The target is L-threonylcarbamoyladenylate synthase, a tRNA-modification enzyme, here from Cyanobacteriota.

Target sequence: MTQVSIAALVAAARSGRLVSFPTDTVPALAACPTATHAIYAAKHRPADKPLILMAATPGELWPFVQGSTEEQRCWQQMAARSWPGAVTLVLPASDRIPPGLGSQARTIGLRVPQWTLTQIILQQTGPLATTSVNESNHPPLLSVAEIQDQFPDVLLSQDWPLPTVPEGQPPIPSTVMQWTGGSEWSVLRQGAARVEIL

The binder is a nanobody, starting from: QVQLQESGGGLVQAGGSLRLSCKASGINSNISVTTWYRQAPGKERELVALILKHGGGLTVDSVKGRFTISRDNVQNTVYLEMNNLKPEDTAVYYCNAFSLLRYQDYWGQGTQVTVSS

Predicted structure:
Amino acid sequence: MTQVSIAALVAAARSGRLVSFPTDTVPALAACPTATHAIYAAKHRPADKPLILMAATPGELWPFVQGSTEEQRCWQQMAARSWPGAVTLVLPASDRIPPGLGSQARTIGLRVPQWTLTQIILQQTGPLATTSVNESNHPPLLSVAEIQDQFPDVLLSQDWPLPTVPEGQPPIPSTVMQWTGGSEWSVLRQGAARVEIL
Amino acid sequence: QVQLQESGGGLVQAGGSLRLSCKASGINSNISVTTWYRQAPGKERELVALILKHGGGLTVDSVKGRFTISRDNVQNTVYLEMNNLKPEDTAVYYCNAFSLLRYQDYWGQGTQVTVSS
């Protein structure tokens, strides 16, 4: 059975294995930030589509961004309004970005999800590189059965809740906000969360 | 305050080995990521390796297979094991640490590595 205890899941993630867990949006497919190649191989993901770094706290994400003191204040204010929650912030990346996490435009996507099980996992693993659970260009898988069928080598967390999205409706992903400089944000994708820009 | 002390540099012949150490000291230095950089004369500082608090280490392609980064949690020390050294590895090596208590970077003063041909 590919569903495992939190302790086993944490150990697997730390060793570089692929794991999956629920979030407040869609389930995550995750790996240690230094083992991102496994995600790209499993999803047949194009190398130019970066992954999102998830952590239990915003503080764990800041070493991976680069900006002035004033920019960092703006980012921290947006994070305080948005996290934990269904918001991905796209910020200028620092030079300490493992492969797969940064864009060609030197940005990184960051998120602190709001899900108790996932918070407990991330507190123990530290930050994980994440994406949705699906082959590229296909809808995200939402159930343990679907994930086990298509990704048999991925370890899944126990206590997976039933989907809250009615059958036949598309899953609602995170809202994606990009920092554009000059104290401004751009909404790249409107998803589950409503975020006040002003 | 977190203070970083690098050690282990020196002069070595090509093909030789060195082990650099980065010891963090200070009150509760809860470090999330430790990074080794190097700067050769007249060149920009470049990342060489990093290690995460809870994860593994990573080295850049130019030193992959020759350098290994590791952590000793008891000694609160991060090591850079440098094998099969080449003259191109000659640089001042700097340790950087990001503290989760202060949400800021700390830098060591650097240690010189010189690889003679």

The site on the target combines helical residues, including Arg14, Gly59, Glu60, Pro63 and Phe64, with loop residues, including Pro33, Thr34, Asp95 and Arg96. Numbering runs sequentially along each chain, without an antibody scheme. Every structure and binding change here is computed, and none is measured. Each step mutates the parent, the best design so far.

## Step 1: position 54

What does serine in place of the binder's His54 do to binding?

Prediction: Negative, strongly so. In CDR2, His54 hydrogen-bonds to the target's Arg14 and rests against Thr125 and Gly126. Serine is probably too short to do both, and the variant has no reliable pose.

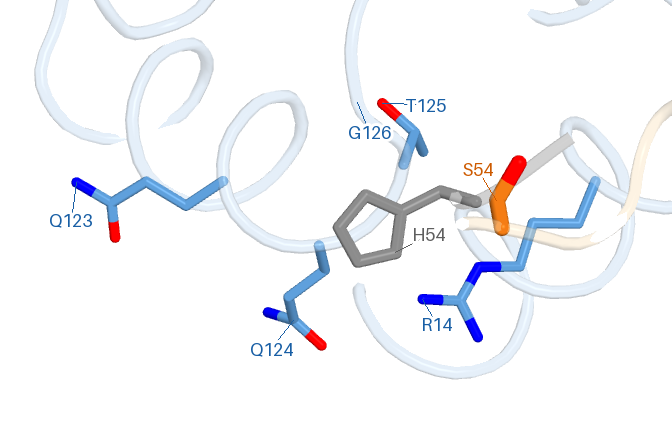
Serine in place of His54 on the parent's pose, near Arg14 and Thr125, with the old side chain gray, the new orange and target residues blue. Throughout, dashed lines are the polar contacts of just the one model drawn; the text counts only contacts that most of the models share.

## Step 2: position 33

With leucine in place of the binder's Val33, is binding tightened or loosened?

Prediction: Tightened, by the look of it. Valine in CDR1 touches only the target's Pro63, while leucine also reaches Phe64 and Arg96, plausibly filling spare room. Elsewhere in the binder, His54 trades contact with Gly126 for more with Arg14, and Phe98 leaves Trp62. This variant becomes the parent.

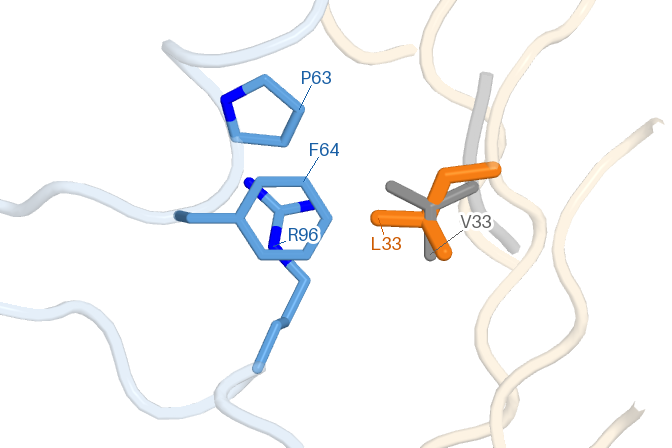
Leucine in place of Val33, beside the target's Pro63, Phe64 and Arg96.

## Step 3: position 98

How would you summarise leucine in place of the binder's Phe98?

Prediction: Greatly reduced binding. This CDR3 ring lies against the target's Pro63, and with leucine the model cannot place the binder confidently. Proline may need a flat aromatic partner here.

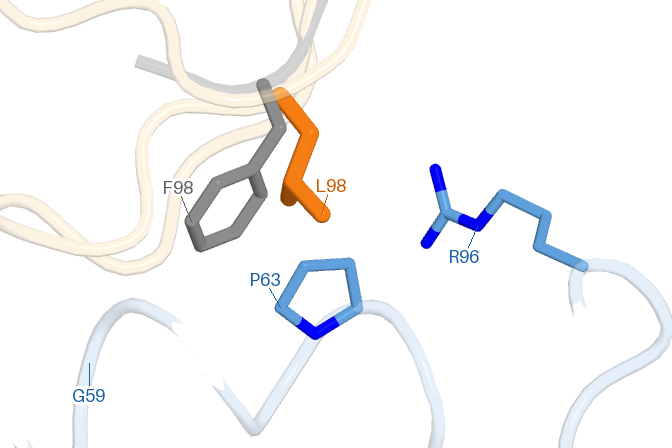
Leucine in place of Phe98 on the parent's pose, near the target's Pro63.

## Step 4: position 52

What is the effect of arginine in place of the binder's Leu52?

Prediction: Sharply negative. Leu52 in CDR2 makes a nonpolar contact with the target's Pro33. A long, charged side chain probably suits that spot poorly, and no dependable pose emerges.

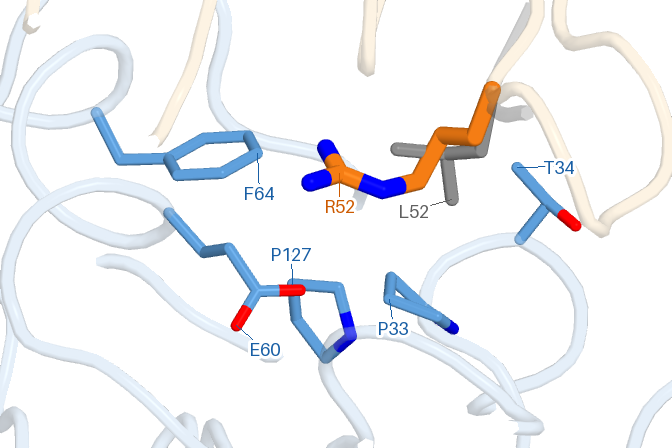
Arginine in place of Leu52 on the parent's pose, near the target's Pro33 and Phe64.

## Step 5: position 54

Now that the binder carries Leu33, does serine in place of His54 tighten or loosen binding?

Prediction: Much loosened, it appears. The histidine still hydrogen-bonds to the target's Arg14 and touches Thr125. Without it the pose is again uncertain, so Leu33 does not seem to compensate.

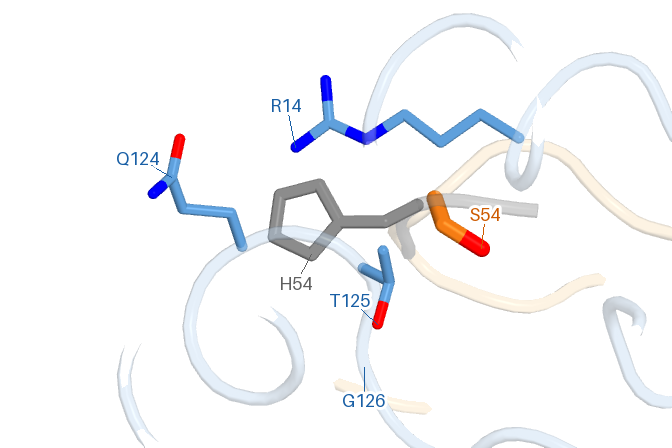
Serine in place of His54 on the parent's pose, near the target's Arg14 and Thr125.

## Step 6: position 56

What follows from glutamate in place of the binder's Gly56?

Prediction: Greatly reduced binding. This CDR2 glycine only grazes the target's Thr34, and the variant finds no convincing pose. So slight a contact explains little; perhaps the loop needs glycine's flexibility or small size.

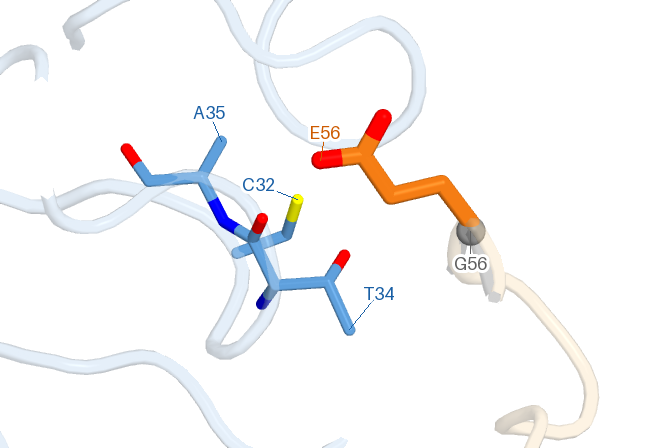
Glutamate in place of Gly56 on the parent's pose, near the target's Thr34.

## Step 7: position 105

What does serine in place of the binder's Asp105 do?

Prediction: Negative, by a wide margin. Asp105 in CDR3 forms a salt bridge with the target's Arg96. Neutral serine cannot balance that charge, which may be why the pose becomes unreliable.

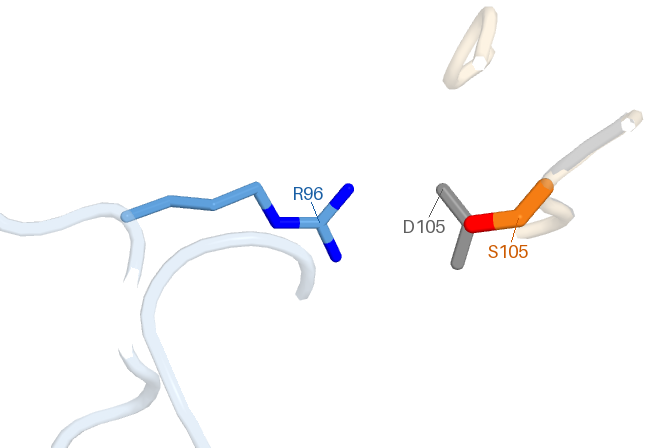
Serine in place of Asp105 on the parent's pose, near the target's Arg96.

## Step 8: position 103

With phenylalanine in place of the binder's Tyr103, is the hold tighter or looser?

Prediction: Far looser. Tyrosine in CDR3 sits against the target's Gly59, whereas phenylalanine meets Trp62, Val65, Gln72 and Gln76. The binder's Leu52 and Phe98 also gain contacts, but His54 loses Arg14, hydrogen bond included. The new contacts apparently do not repay that loss.

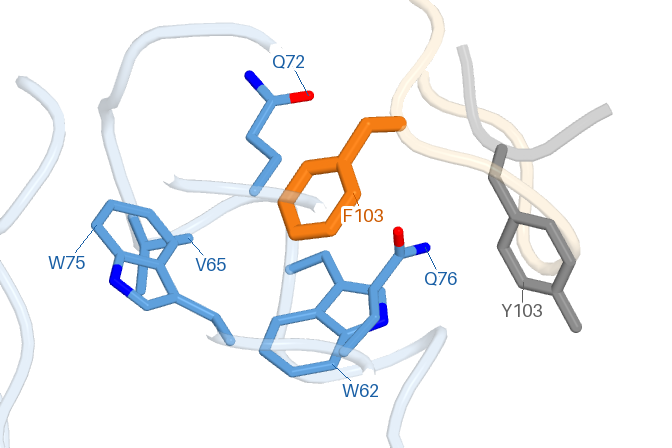
Phenylalanine in place of Tyr103, with the old binder laid onto the new pose, near the target's Trp62, Val65, Gln72 and Gln76.

## Step 9: position 35

How would you sum up leucine in place of the binder's Thr35?

Prediction: Much reduced binding. Thr35 in CDR1 just brushes the target's Arg96, and the variant cannot be positioned with confidence. Leucine may crowd an arginine that other binder residues already surround.

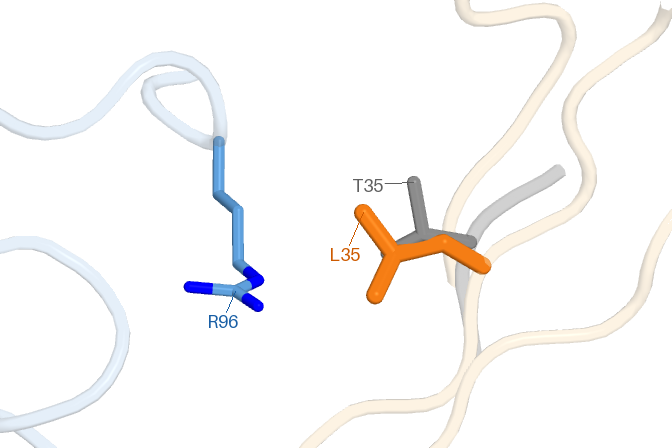
Leucine in place of Thr35, near the target's Arg96.

## Step 10: position 103

What effect does leucine in place of the binder's Tyr103 have?

Prediction: Positive. Leucine rests against the target's Gly59 just as tyrosine does, so the contacts do not explain the gain. Given step 8, neither the ring nor the hydroxyl seems essential, yet being nonpolar is not enough. Leu103 joins Leu33 in the parent.

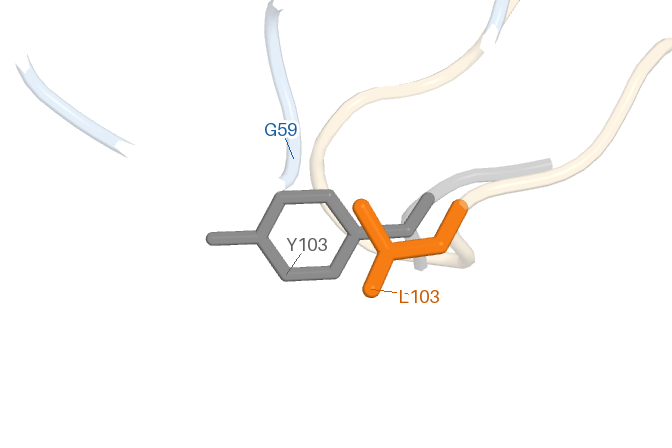
Leucine in place of Tyr103, beside the target's Gly59.

## Step 11: position 98

Does tyrosine in place of the binder's Phe98 tighten or loosen binding?

Prediction: Tightened, it seems. The ring stays against the target's Pro63, and the variant adds a hydrogen bond to the backbone of Gly59. Tyrosine thus keeps the flat face that leucine lacks, while its hydroxyl probably supplies the gain. Tyr98 is carried forward.

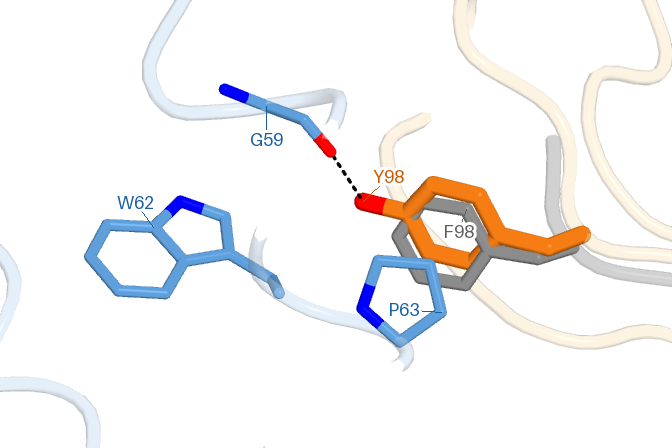
Tyrosine in place of Phe98, near the target's Gly59 and Pro63.

## Step 12: position 52

What is the consequence of asparagine in place of the binder's Leu52?

Prediction: Greatly reduced binding, with no trustworthy pose. Asparagine is close to leucine in size but polar, which suggests that the target's Pro33 wants a hydrocarbon neighbour.

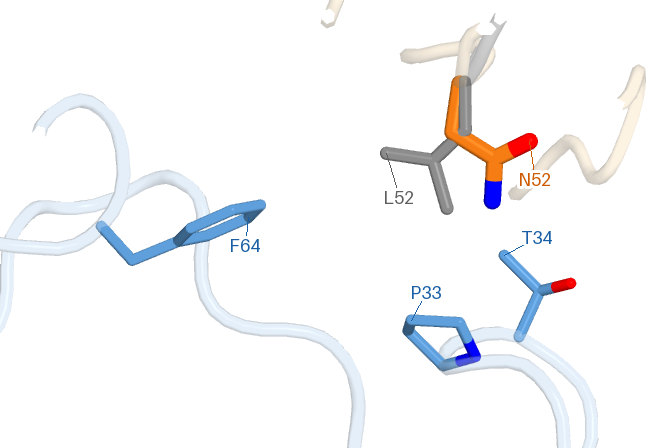
Asparagine in place of Leu52 on the parent's pose, near the target's Pro33.

## Step 13: position 105

How does arginine in place of the binder's Asp105 affect binding?

Prediction: Negative, heavily so. The salt bridge partner of the target's Arg96 becomes a like charge, and the model settles on no pose. Together with serine, this points to a need for an acid here.

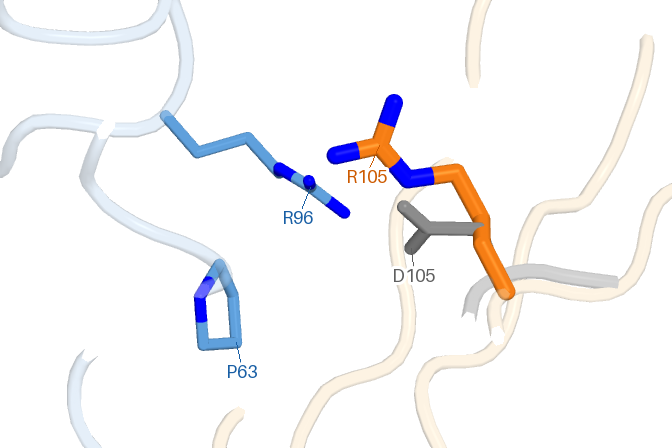
Arginine in place of Asp105 on the parent's pose, near the target's Arg96.

## Step 14: position 33

With phenylalanine in place of the binder's Leu33, is binding tightened or loosened?

Prediction: Greatly loosened, by the look of it. Phenylalanine keeps the target's Arg96 but loses Pro63 and Phe64, and the binder's Thr35 slips off Arg96. Valine seems too small for this space and phenylalanine too bulky.

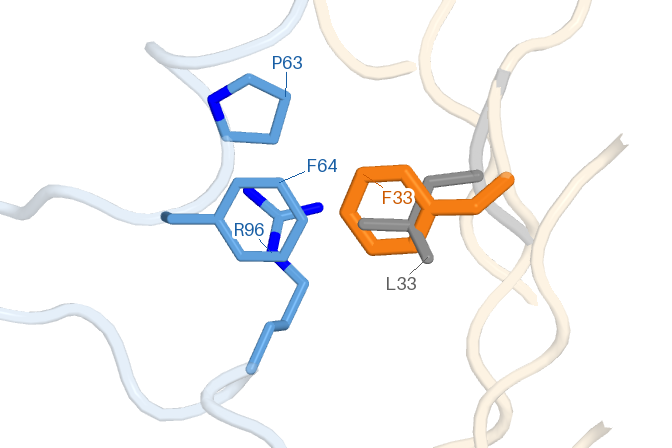
Phenylalanine in place of Leu33, near the target's Pro63, Phe64 and Arg96.

## Step 15: position 52

How would you summarise threonine in place of the binder's Leu52?

Prediction: Much reduced binding. Threonine loses the target's Pro33 and finds no lasting partner. The binder's His54 and Thr35 give up Arg14 and Arg96 respectively, despite new contacts at the target's Gly126 and Gly59. Like arginine and asparagine, threonine probably lacks leucine's nonpolar fit.

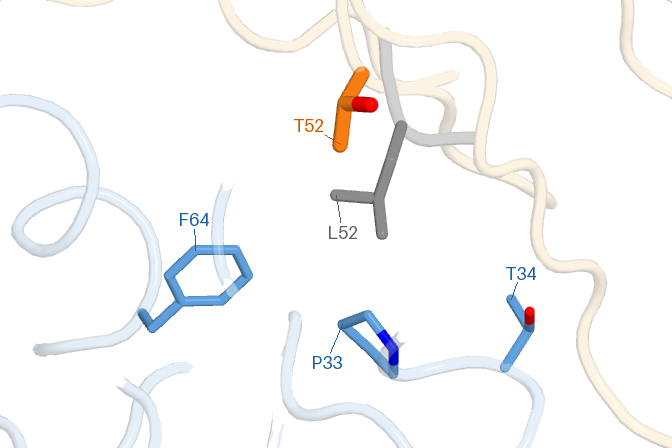
Threonine in place of Leu52, near the target's Pro33 and Phe64.

## Step 16: position 100

What is the effect of tyrosine in place of the binder's Leu100?

Prediction: Negative. This CDR3 residue keeps the target's Glu60 and adds Pro63, and the binder's Lys53 gains a salt bridge with Glu60. However, His54 loses Thr125 and its hydrogen bond to Arg14, and Thr35 leaves Arg96. Those losses appear to outweigh the gains.

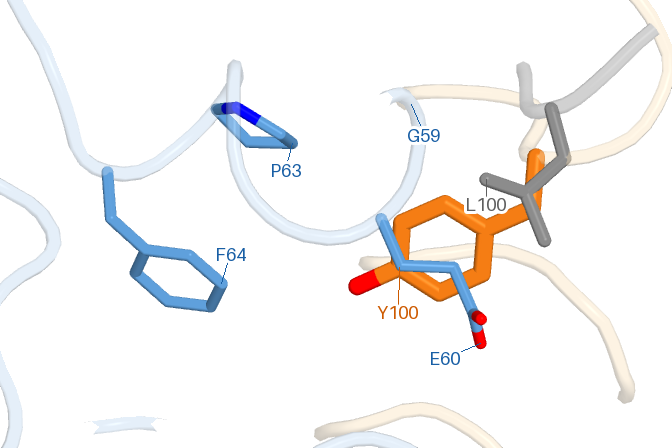
Tyrosine in place of Leu100, near the target's Glu60 and Pro63.

## What the target wants

The best design comes from step 11 and carries Leu33, Tyr98 and Leu103. It is predicted to bind far better than the start, with a confidently modelled interface.

Final sequence: QVQLQESGGGLVQAGGSLRLSCKASGINSNISLTTWYRQAPGKERELVALILKHGGGLTVDSVKGRFTISRDNVQNTVYLEMNNLKPEDTAVYYCNAYSLLRLQDYWGQGTQVTVSS

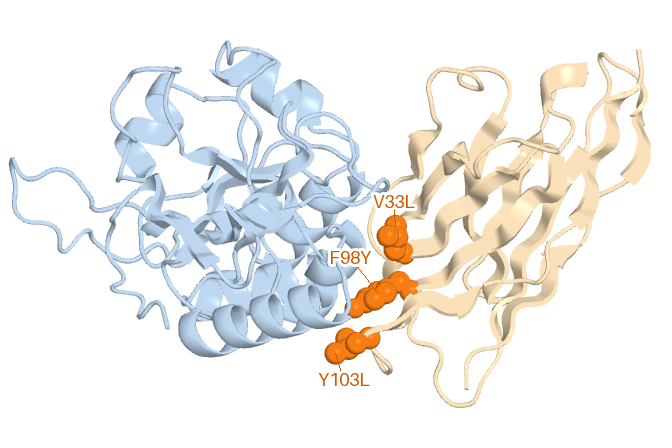
The final complex, target pale blue and binder pale orange, with side chains that differ from the start as orange spheres.

The predictions favor surrounding the target's Arg96, with an acid at binder position 105, leucine at 33 and a small residue at 35. They favor tyrosine at 98 against Pro63 and Gly59, histidine at 54 for Arg14, leucines at 52, 100 and 103, and glycine at 56. The binder's Tyr37, Leu47, Leu50, Leu58 and Asn96 also contact the target's loops, but remain untested.

The predictions argue against polar residues at 52, losing the ring at 98 or the charge at 105, and phenylalanine at 33 or 103. They also warn against contacts gained at the expense of the hydrogen bond between the binder's His54 and the target's Arg14.